Interviewer: This site mixes lysines and aspartates with leucines and a tyrosine, spread over helices and loops. How does an antibody satisfy opposite charges and greasy side chains so close together? The target is a Tox-MPTase4 domain-containing protein from Flavobacteriaceae, possibly a single domain of it.

The target sequence is MIKNSTELIAFHEMSHVKHFEEVGEVVYKNLKDLDKEMYVWKQILNNRSKWTKVELNDALKSINRLRVKKYDLEPIKIK

The starting antibody Fv is VH: DVQLQESGPSLVKPSQTLSLTCSVTGDSITSDDWSWIRKFPGNRLEYMGYVSDSGSTVYNPSLKSRISITRDTSKNQYYLDLNSVTTEDTATYYCANENKGYWGQGTLVTVSA VL: DIVLTQSPATLSVTPGNSVSLSCRASQSVGTALHWYQQKSHESPRLLIKYSSKLLSGIPSRFRGRGRGTRFRLSINSVETEDFGMYFCQQRLFKLNTFGGGTKLEIK

Backbone model:
Amino acid sequence: MIKNSTELIAFHEMSHVKHFEEVGEVVYKNLKDLDKEMYVWKQILNNRSKWTKVELNDALKSINRLRVKKYDLEPIKIK
Amino acid sequence: DVQLQESGPSLVKPSQTLSLTCSVTGDSITSDDWSWIRKFPGNRLEYMGYVSDSGSTVYNPSLKSRISITRDTSKNQYYLDLNSVTTEDTATYYCANENKGYWGQGTLVTVSA
Amino acid sequence: DIVLTQSPATLSVTPGNSVSLSCRASQSVGTALHWYQQKSHESPRLLIKYSSKLLSGIPSRFRGRGRGTRFRLSINSVETEDFGMYFCQQRLFKLNTFGGGTKLEIK
């Protein structure tokens, strides 16, 4: 669990880098935190087989805290 | 219920600083982004900027040399300062939490000699 | 900088008829496009968030759709209380840019 959490943290940060490289500095700096974190969530989900259910649930809770508390959006649900 | 109320002068002379206060009740200003928006006499809305939950600010580039948005978390208030105003700054000024859809009632500020 | 262009600038309609309002973005905003109504002497009222999500308490005659750079707000069977200004707003970028507005007025 702790090793997987460390790998998830590293993947999270690398997903931000990937996003930056895809859209460029000007666009990236002007994006909201919601869209940056949603990109990362989609990367985590697209690589679902790398993660335990606990790791996926932690990532899900993190994105849903941002969505619900800050942006008044419905929480994401996964099967 | 969350309430936002703008307060400040309704008349400001050219070259002076327009200073407004938004008083927030029913929610903490450290929990979200809090913005200033203005409506010109021609019904055009302009997003002026915001202060984030962390206290960082983002300003409209057209105003960046003249605008300052600050907050006092102990009073649950945030502020707009707009320097060096002209008659073109005459507008109704709103404070808002746009993510949750809360707006103040607006305050008309007239810039006139 | 992103520009939102609303058309038409003014739309005259007889109550009971349906209308469609257009908002076009100079670059893609995905689905991060909100619609507001503002009546005389009132604060803006959020109607639709994220292109198509109707807020609680907003009549079902309001409908939003679109993604990318092209968005529409439809009002089926316009009622007298619907007259006023309508604004689109993008919410993808940090500065929540507004469109120039469409005035909906009685014909």

Designer: All structures and outcomes here come from a prediction model, with nothing measured in a lab. Numbering is sequential along each chain; H: and L: mark the antibody's heavy and light chains, and unprefixed residues are the target's. Initially, the heavy chain faces Lys69 through Tyr71, CDR-L3 runs along Lys29 through Lys32, and L:Lys49 and L:Tyr50 meet Asp72 and Leu73.

Interviewer: What does H:Asp32Asn do in CDR-H1, where the aspartate only grazes Lys69 and Lys70?

Designer: Predicted affinity rises, and this variant becomes the working design. The asparagine hydrogen-bonds to the backbone of Lys70. Its amide can donate to a carbonyl as a carboxylate cannot, which probably explains the gain.

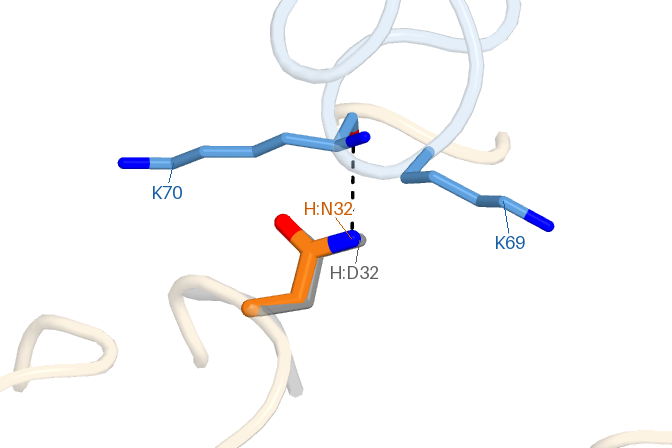
H:Asp32Asn beside Lys69 and Lys70, with the old side chain gray, the new one orange and target residues blue. Throughout, dashed lines are the polar contacts of just the one model drawn; the text follows the consensus of the predictions, so the two can differ.

Interviewer: In CDR-H3, H:Asn99 rests against Tyr71. What about H:Asn99Val?

Designer: The model makes it far less likely to bind. Valine still touches Tyr71, and the L:Lys94 backbone even gains a hydrogen bond to Lys32, so the contacts don't explain the loss.

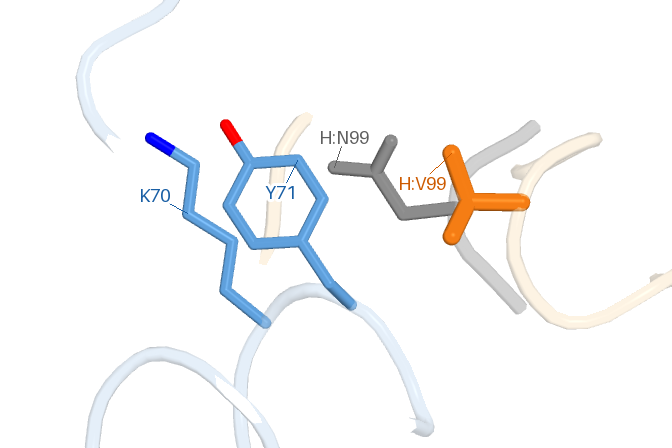
H:Asn99Val with Lys70 and Tyr71.

Interviewer: And H:Asn99Thr, putting a hydroxyl at that Tyr71 contact?

Designer: A large predicted loss. Tyr71 stays in contact, but Lys70 loses its backbone hydrogen bond with H:Asn32 and its salt bridge with H:Asp53. Polarity alone seems insufficient; asparagine's particular shape may matter.

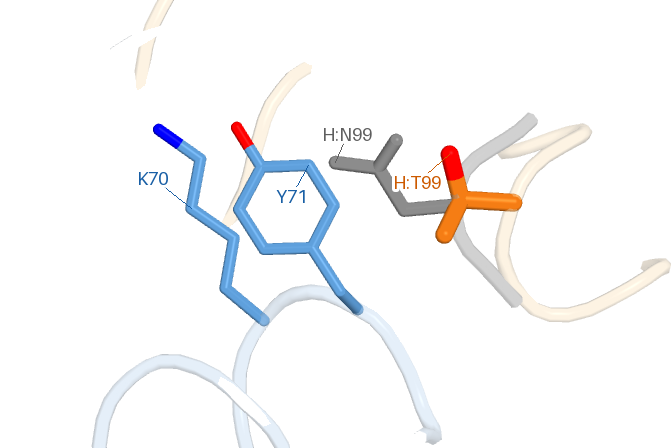
H:Asn99Thr with Lys70 and Tyr71.

Interviewer: L:Lys94 in CDR-L3 hydrogen-bonds to the backbones of Lys29 and Asn30, and lies against Asn30 and Leu31, near the positive Lys36. How does L:Lys94Trp fare?

Designer: Predicted affinity falls steeply. Tryptophan touches and hydrogen-bonds to Asn30 alone, while the backbones of L:Arg91 and L:Phe93 lose their bonds to Lys32. The bulky ring probably disturbs the fit of the loop.

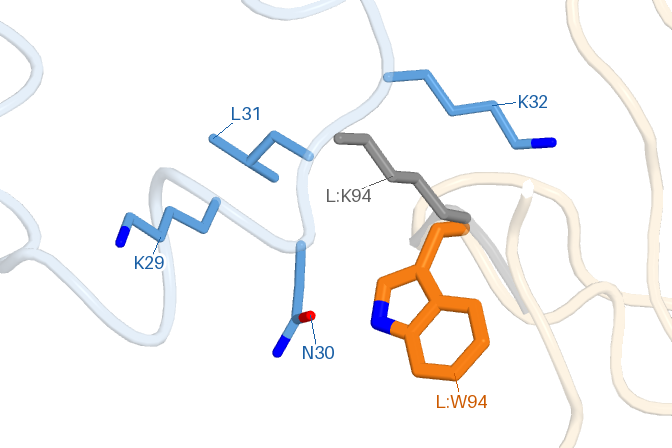
L:Lys94Trp with Lys29, Asn30, Leu31 and Lys32.

Interviewer: H:Lys100 in CDR-H3 hydrogen-bonds to the Lys69 backbone. What happens with H:Lys100Asp?

Designer: It is predicted to destabilize the complex greatly. That bond disappears, and the new carboxylate sits near Asp72. Replacing a long, positive donor with a short acid likely adds repulsion as well.

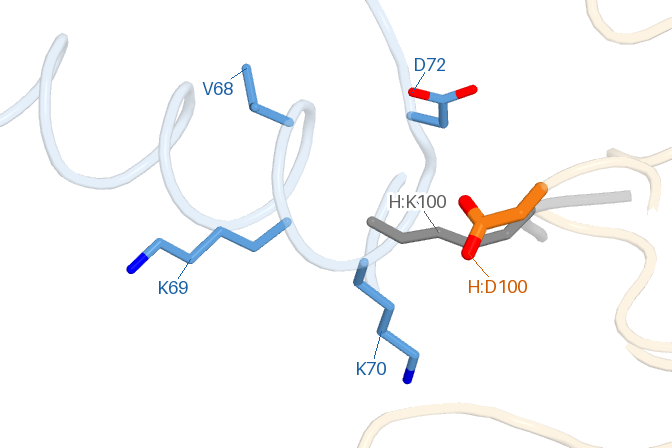
H:Lys100Asp with Val68, Lys69, Lys70 and Asp72.

Interviewer: L:Leu92 in CDR-L3 contacts Leu31 and Asp35, and bonds backbone to backbone with Lys32. What of L:Leu92Pro?

Designer: By the model, binding becomes much less likely. Proline only brushes Asn30, Leu31 and Asp35, and Lys32 loses its hydrogen bonds to this position, L:Arg91, L:Phe93 and L:Asn96. New links from H:Asp33 to Lys32 and from L:Lys49 to Tyr71 don't compensate. Proline has no backbone NH and restricts the chain, which plausibly unravels the network.

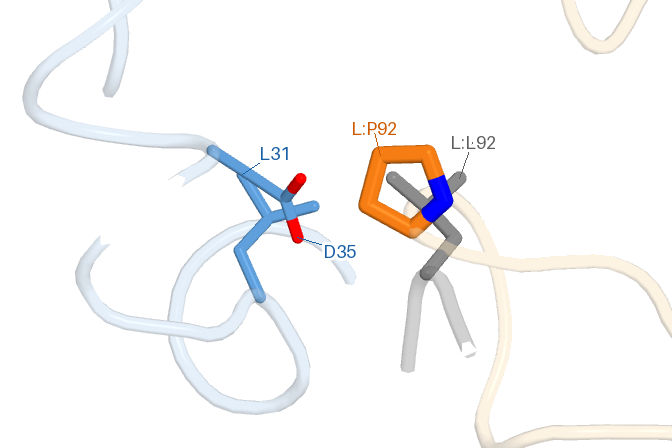
L:Leu92Pro with Leu31 and Asp35.

Interviewer: L:Lys94Asp reverses the charge of the residue that holds Lys29 through Leu31, near Lys36. What follows?

Designer: A large predicted loss, and the model cannot place the antibody reliably, so there are no new contacts to interpret. An acid might seem to suit Lys36, but with tryptophan also losing, lysine's slender reach and hydrogen bonding probably matter more.

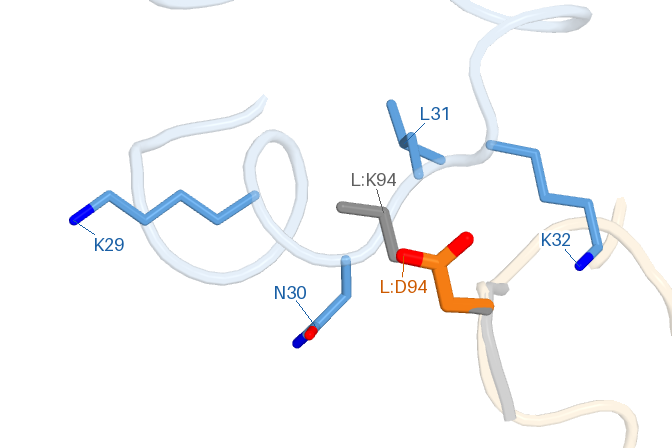
L:Lys94Asp with Lys29, Asn30, Leu31 and Lys32.

Interviewer: Next door, L:Phe93 covers Asn30 and Leu31, and its backbone bonds to Lys32. How about L:Phe93Val?

Designer: Predicted affinity falls. Valine reaches only Asn30. The backbone bonds from L:Arg91, L:Leu92 and this position to Lys32 go, L:Leu92 leaves Asp35, and H:Asp53 ends up near the target's Asp33. The ring may brace the loop against Leu31.

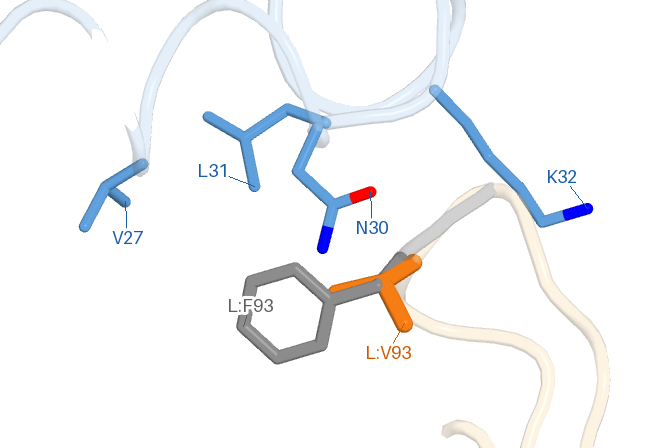
L:Phe93Val with Val27, Asn30, Leu31 and Lys32.

Interviewer: And L:Phe93Arg, a long, charged side chain where the ring meets Asn30 and Leu31?

Designer: This variant is less likely to bind, by the model. Arginine also touches only Asn30, with the same changes elsewhere. Length apparently cannot replace a broad hydrophobic face.

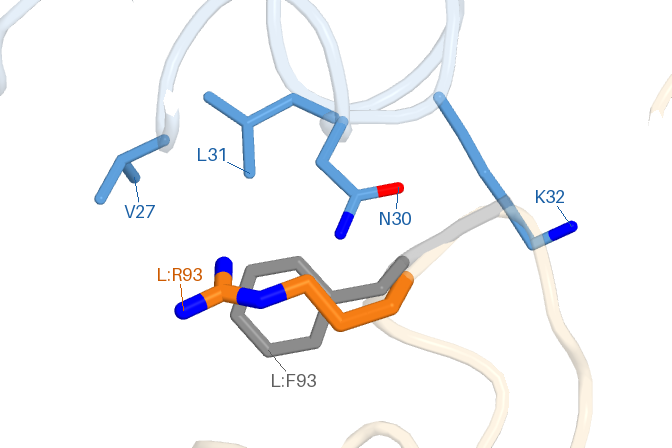
L:Phe93Arg with Val27, Asn30, Leu31 and Lys32.

Interviewer: H:Asp33 in CDR-H1 forms a salt bridge with Lys70. What does H:Asp33Ser do?

Designer: It is predicted to destabilize the complex. Serine makes no lasting contact, and the antibody docks differently, suggesting that the salt bridge helps set its orientation.

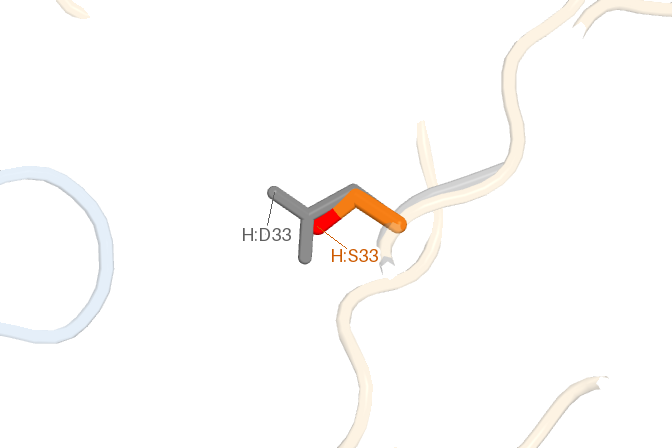
H:Asp33Ser, with the old binder laid onto the new pose and no target residue near enough to draw.

Interviewer: What if H:Asp33Trp replaces that Lys70 partner with an aromatic ring?

Designer: The predicted loss is large. The antibody shifts, with tryptophan against Glu25, Val26 and Lys29. That new surface apparently cannot repay the missing charge pair.

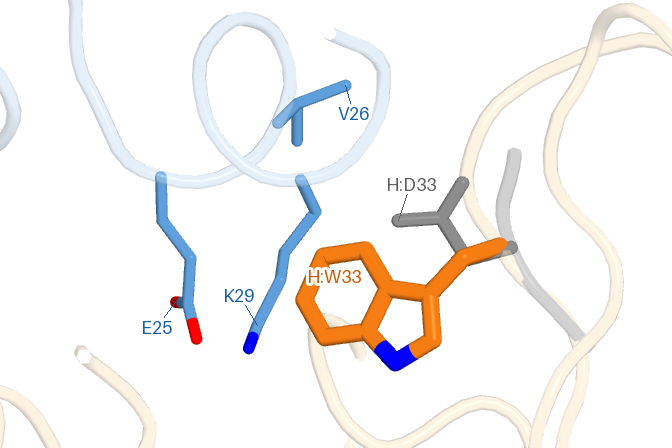
H:Asp33Trp with Glu25, Val26 and Lys29, the old binder laid onto the new pose.

Interviewer: And H:Asp33Leu, closer in shape to the aspartate that pairs with Lys70?

Designer: Predicted affinity drops, though less than with tryptophan. Leucine touches Lys29 in an altered pose. Small, medium and large neutral side chains all move the antibody, which points to the charge as what counts.

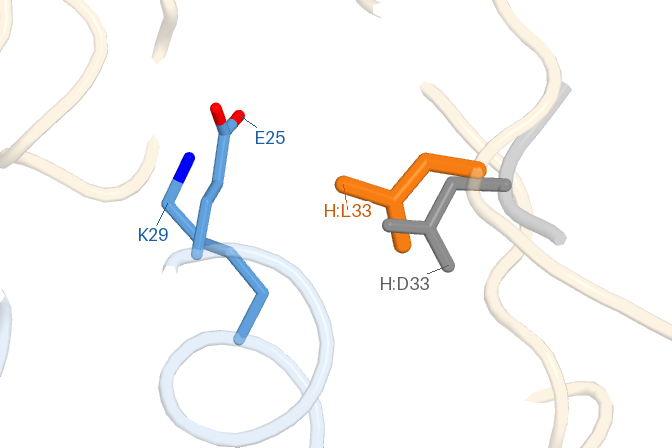
H:Asp33Leu with Glu25 and Lys29, the old binder laid onto the new pose.

Interviewer: What about L:Leu92Lys, where leucine touches Leu31 and Asp35 and pairs with the Lys32 backbone?

Designer: Predicted affinity is essentially unchanged, so the working design keeps leucine. Lysine preserves all those contacts, without forming a salt bridge to Asp35. Set beside proline, this suggests that the backbone matters more than the exact side chain.

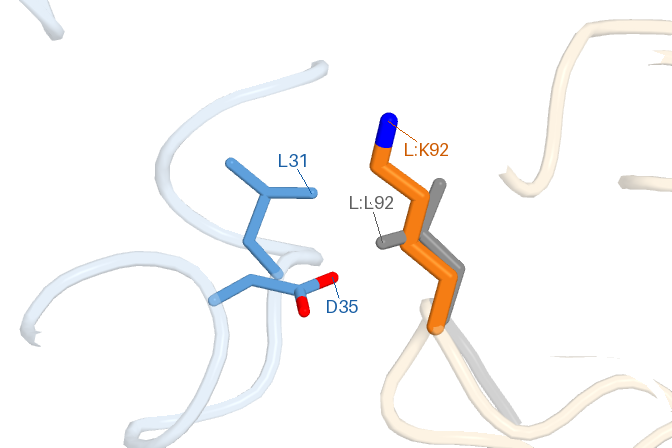
L:Leu92Lys with Leu31 and Asp35.

Interviewer: L:Gly30 in CDR-L1 has no consistent contact with the target. How does L:Gly30Lys fare?

Designer: It is predicted to stabilize the complex and joins the working design. Lysine forms a salt bridge with Asp35, probably helping because it adds a charge pair where there was no contact to sacrifice.

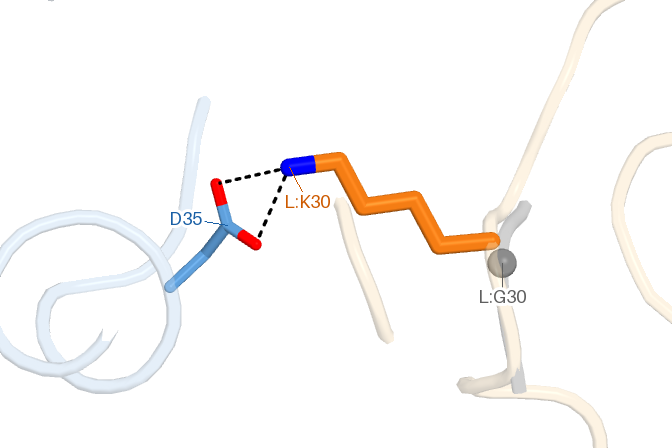
L:Gly30Lys with Asp35.

Interviewer: H:Asn99Gln lengthens the amide beside Tyr71 by one carbon. What is the result?

Designer: Predicted affinity falls sharply, although glutamine still meets Tyr71. As with valine, the contacts offer no explanation. Asparagine's exact geometry may support CDR-H3 in a way none of the replacements can.

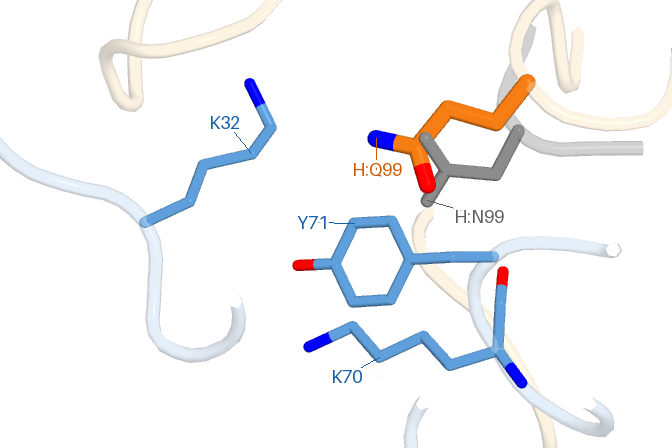
H:Asn99Gln with Lys32, Lys70 and Tyr71.

Interviewer: In CDR-L2, L:Tyr50 lies against Leu34 and Leu73. What does L:Tyr50Arg change?

Designer: The model sees about the same likelihood of binding, and tyrosine stays. Arginine keeps Leu73, loses Leu34 and approaches the positive Arg67, while H:Asp53 loses its bridge to Lys70. The contacts don't explain why this costs so little.

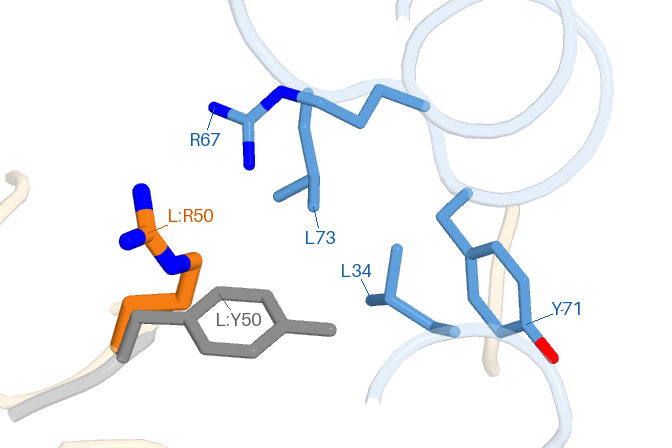
L:Tyr50Arg with Leu34, Arg67, Tyr71 and Leu73.

Interviewer: L:Phe93Ala removes the ring over Asn30 and Leu31, at a position whose backbone bonds to Lys32. What then?

Designer: A predicted loss. Alanine keeps that bond and the L:Lys94 backbone gains one to Lys32, but the ring's packing is gone. L:Arg91 also lets go of Lys32, L:Leu92 of Leu31, and L:Lys30 of Asp35. As with valine and arginine, losing the ring seems to unsettle its neighbors.

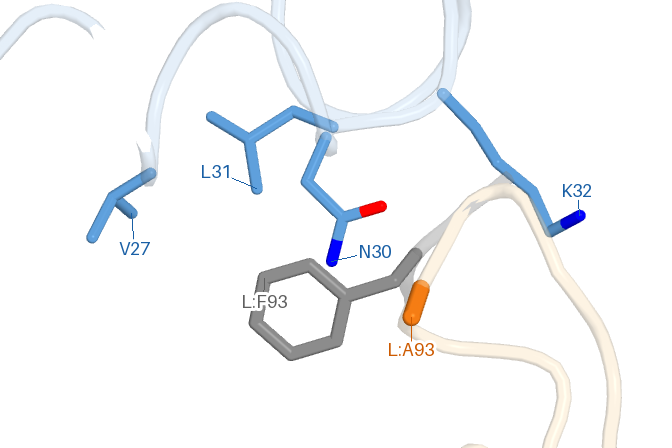
L:Phe93Ala with Val27, Asn30, Leu31 and Lys32.

Interviewer: L:Arg91 in CDR-L3 hydrogen-bonds to Lys32 through its backbone. What about L:Arg91His?

Designer: This variant is more likely to bind, by the model, and becomes the working design. Histidine only skims Lys32, and the L:Phe93 backbone bond to it goes too, so the contacts don't account for the gain. In the starting design, arginine's charge lies near that of Lys32, so a mostly neutral histidine may ease repulsion.

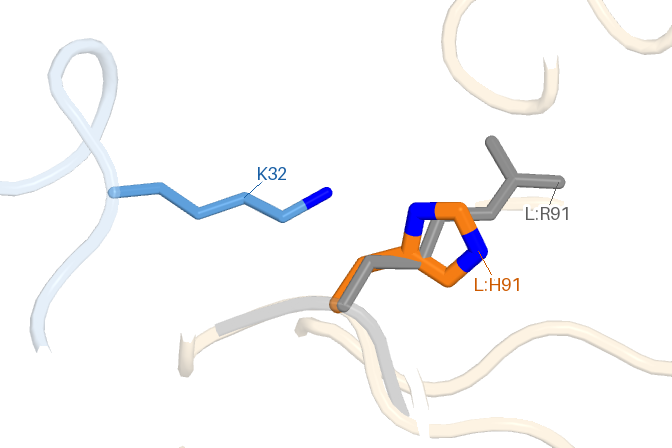
L:Arg91His with Lys32.

Interviewer: Which design is best overall?

Designer: The one carrying H:Asp32Asn, L:Gly30Lys and L:Arg91His. It shows a large predicted gain over the start, with a confidently modelled interface.

Its sequence is VH: DVQLQESGPSLVKPSQTLSLTCSVTGDSITSNDWSWIRKFPGNRLEYMGYVSDSGSTVYNPSLKSRISITRDTSKNQYYLDLNSVTTEDTATYYCANENKGYWGQGTLVTVSA VL: DIVLTQSPATLSVTPGNSVSLSCRASQSVKTALHWYQQKSHESPRLLIKYSSKLLSGIPSRFRGRGRGTRFRLSINSVETEDFGMYFCQQHLFKLNTFGGGTKLEIK

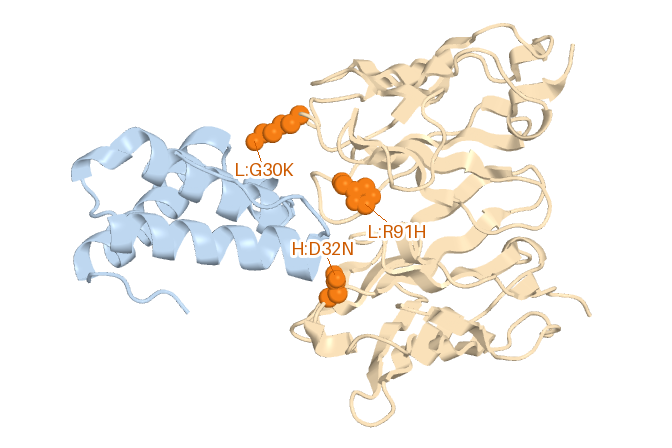
The whole final complex, with the target pale blue, the binder pale orange and side chains that differ from the start as orange spheres.

Interviewer: So what does this target want from a binder?

Designer: Around Lys69 through Asp72, the predictions favor an acid at H:33 for Lys70, an amide at H:32 for that residue's backbone, and asparagine specifically at H:99 beside Tyr71. They favor lysine at H:100, which in the final design both bonds to the Lys69 backbone and pairs with Asp72.

Around Lys29 through Asp35, they favor phenylalanine at L:93 over Leu31, lysine at L:94 for the backbone of Lys29, and lysine at L:30 for Asp35. L:92 should keep its backbone bond to Lys32, which leucine and lysine both allow, and histidine is preferred to arginine at L:91. L:50 accepts tyrosine or arginine against Leu73.

The changes they disfavor are neutralizing H:33, replacing asparagine at H:99, removing the ring at L:93, and introducing proline at L:92, tryptophan at L:94, or an acid at L:94 or H:100.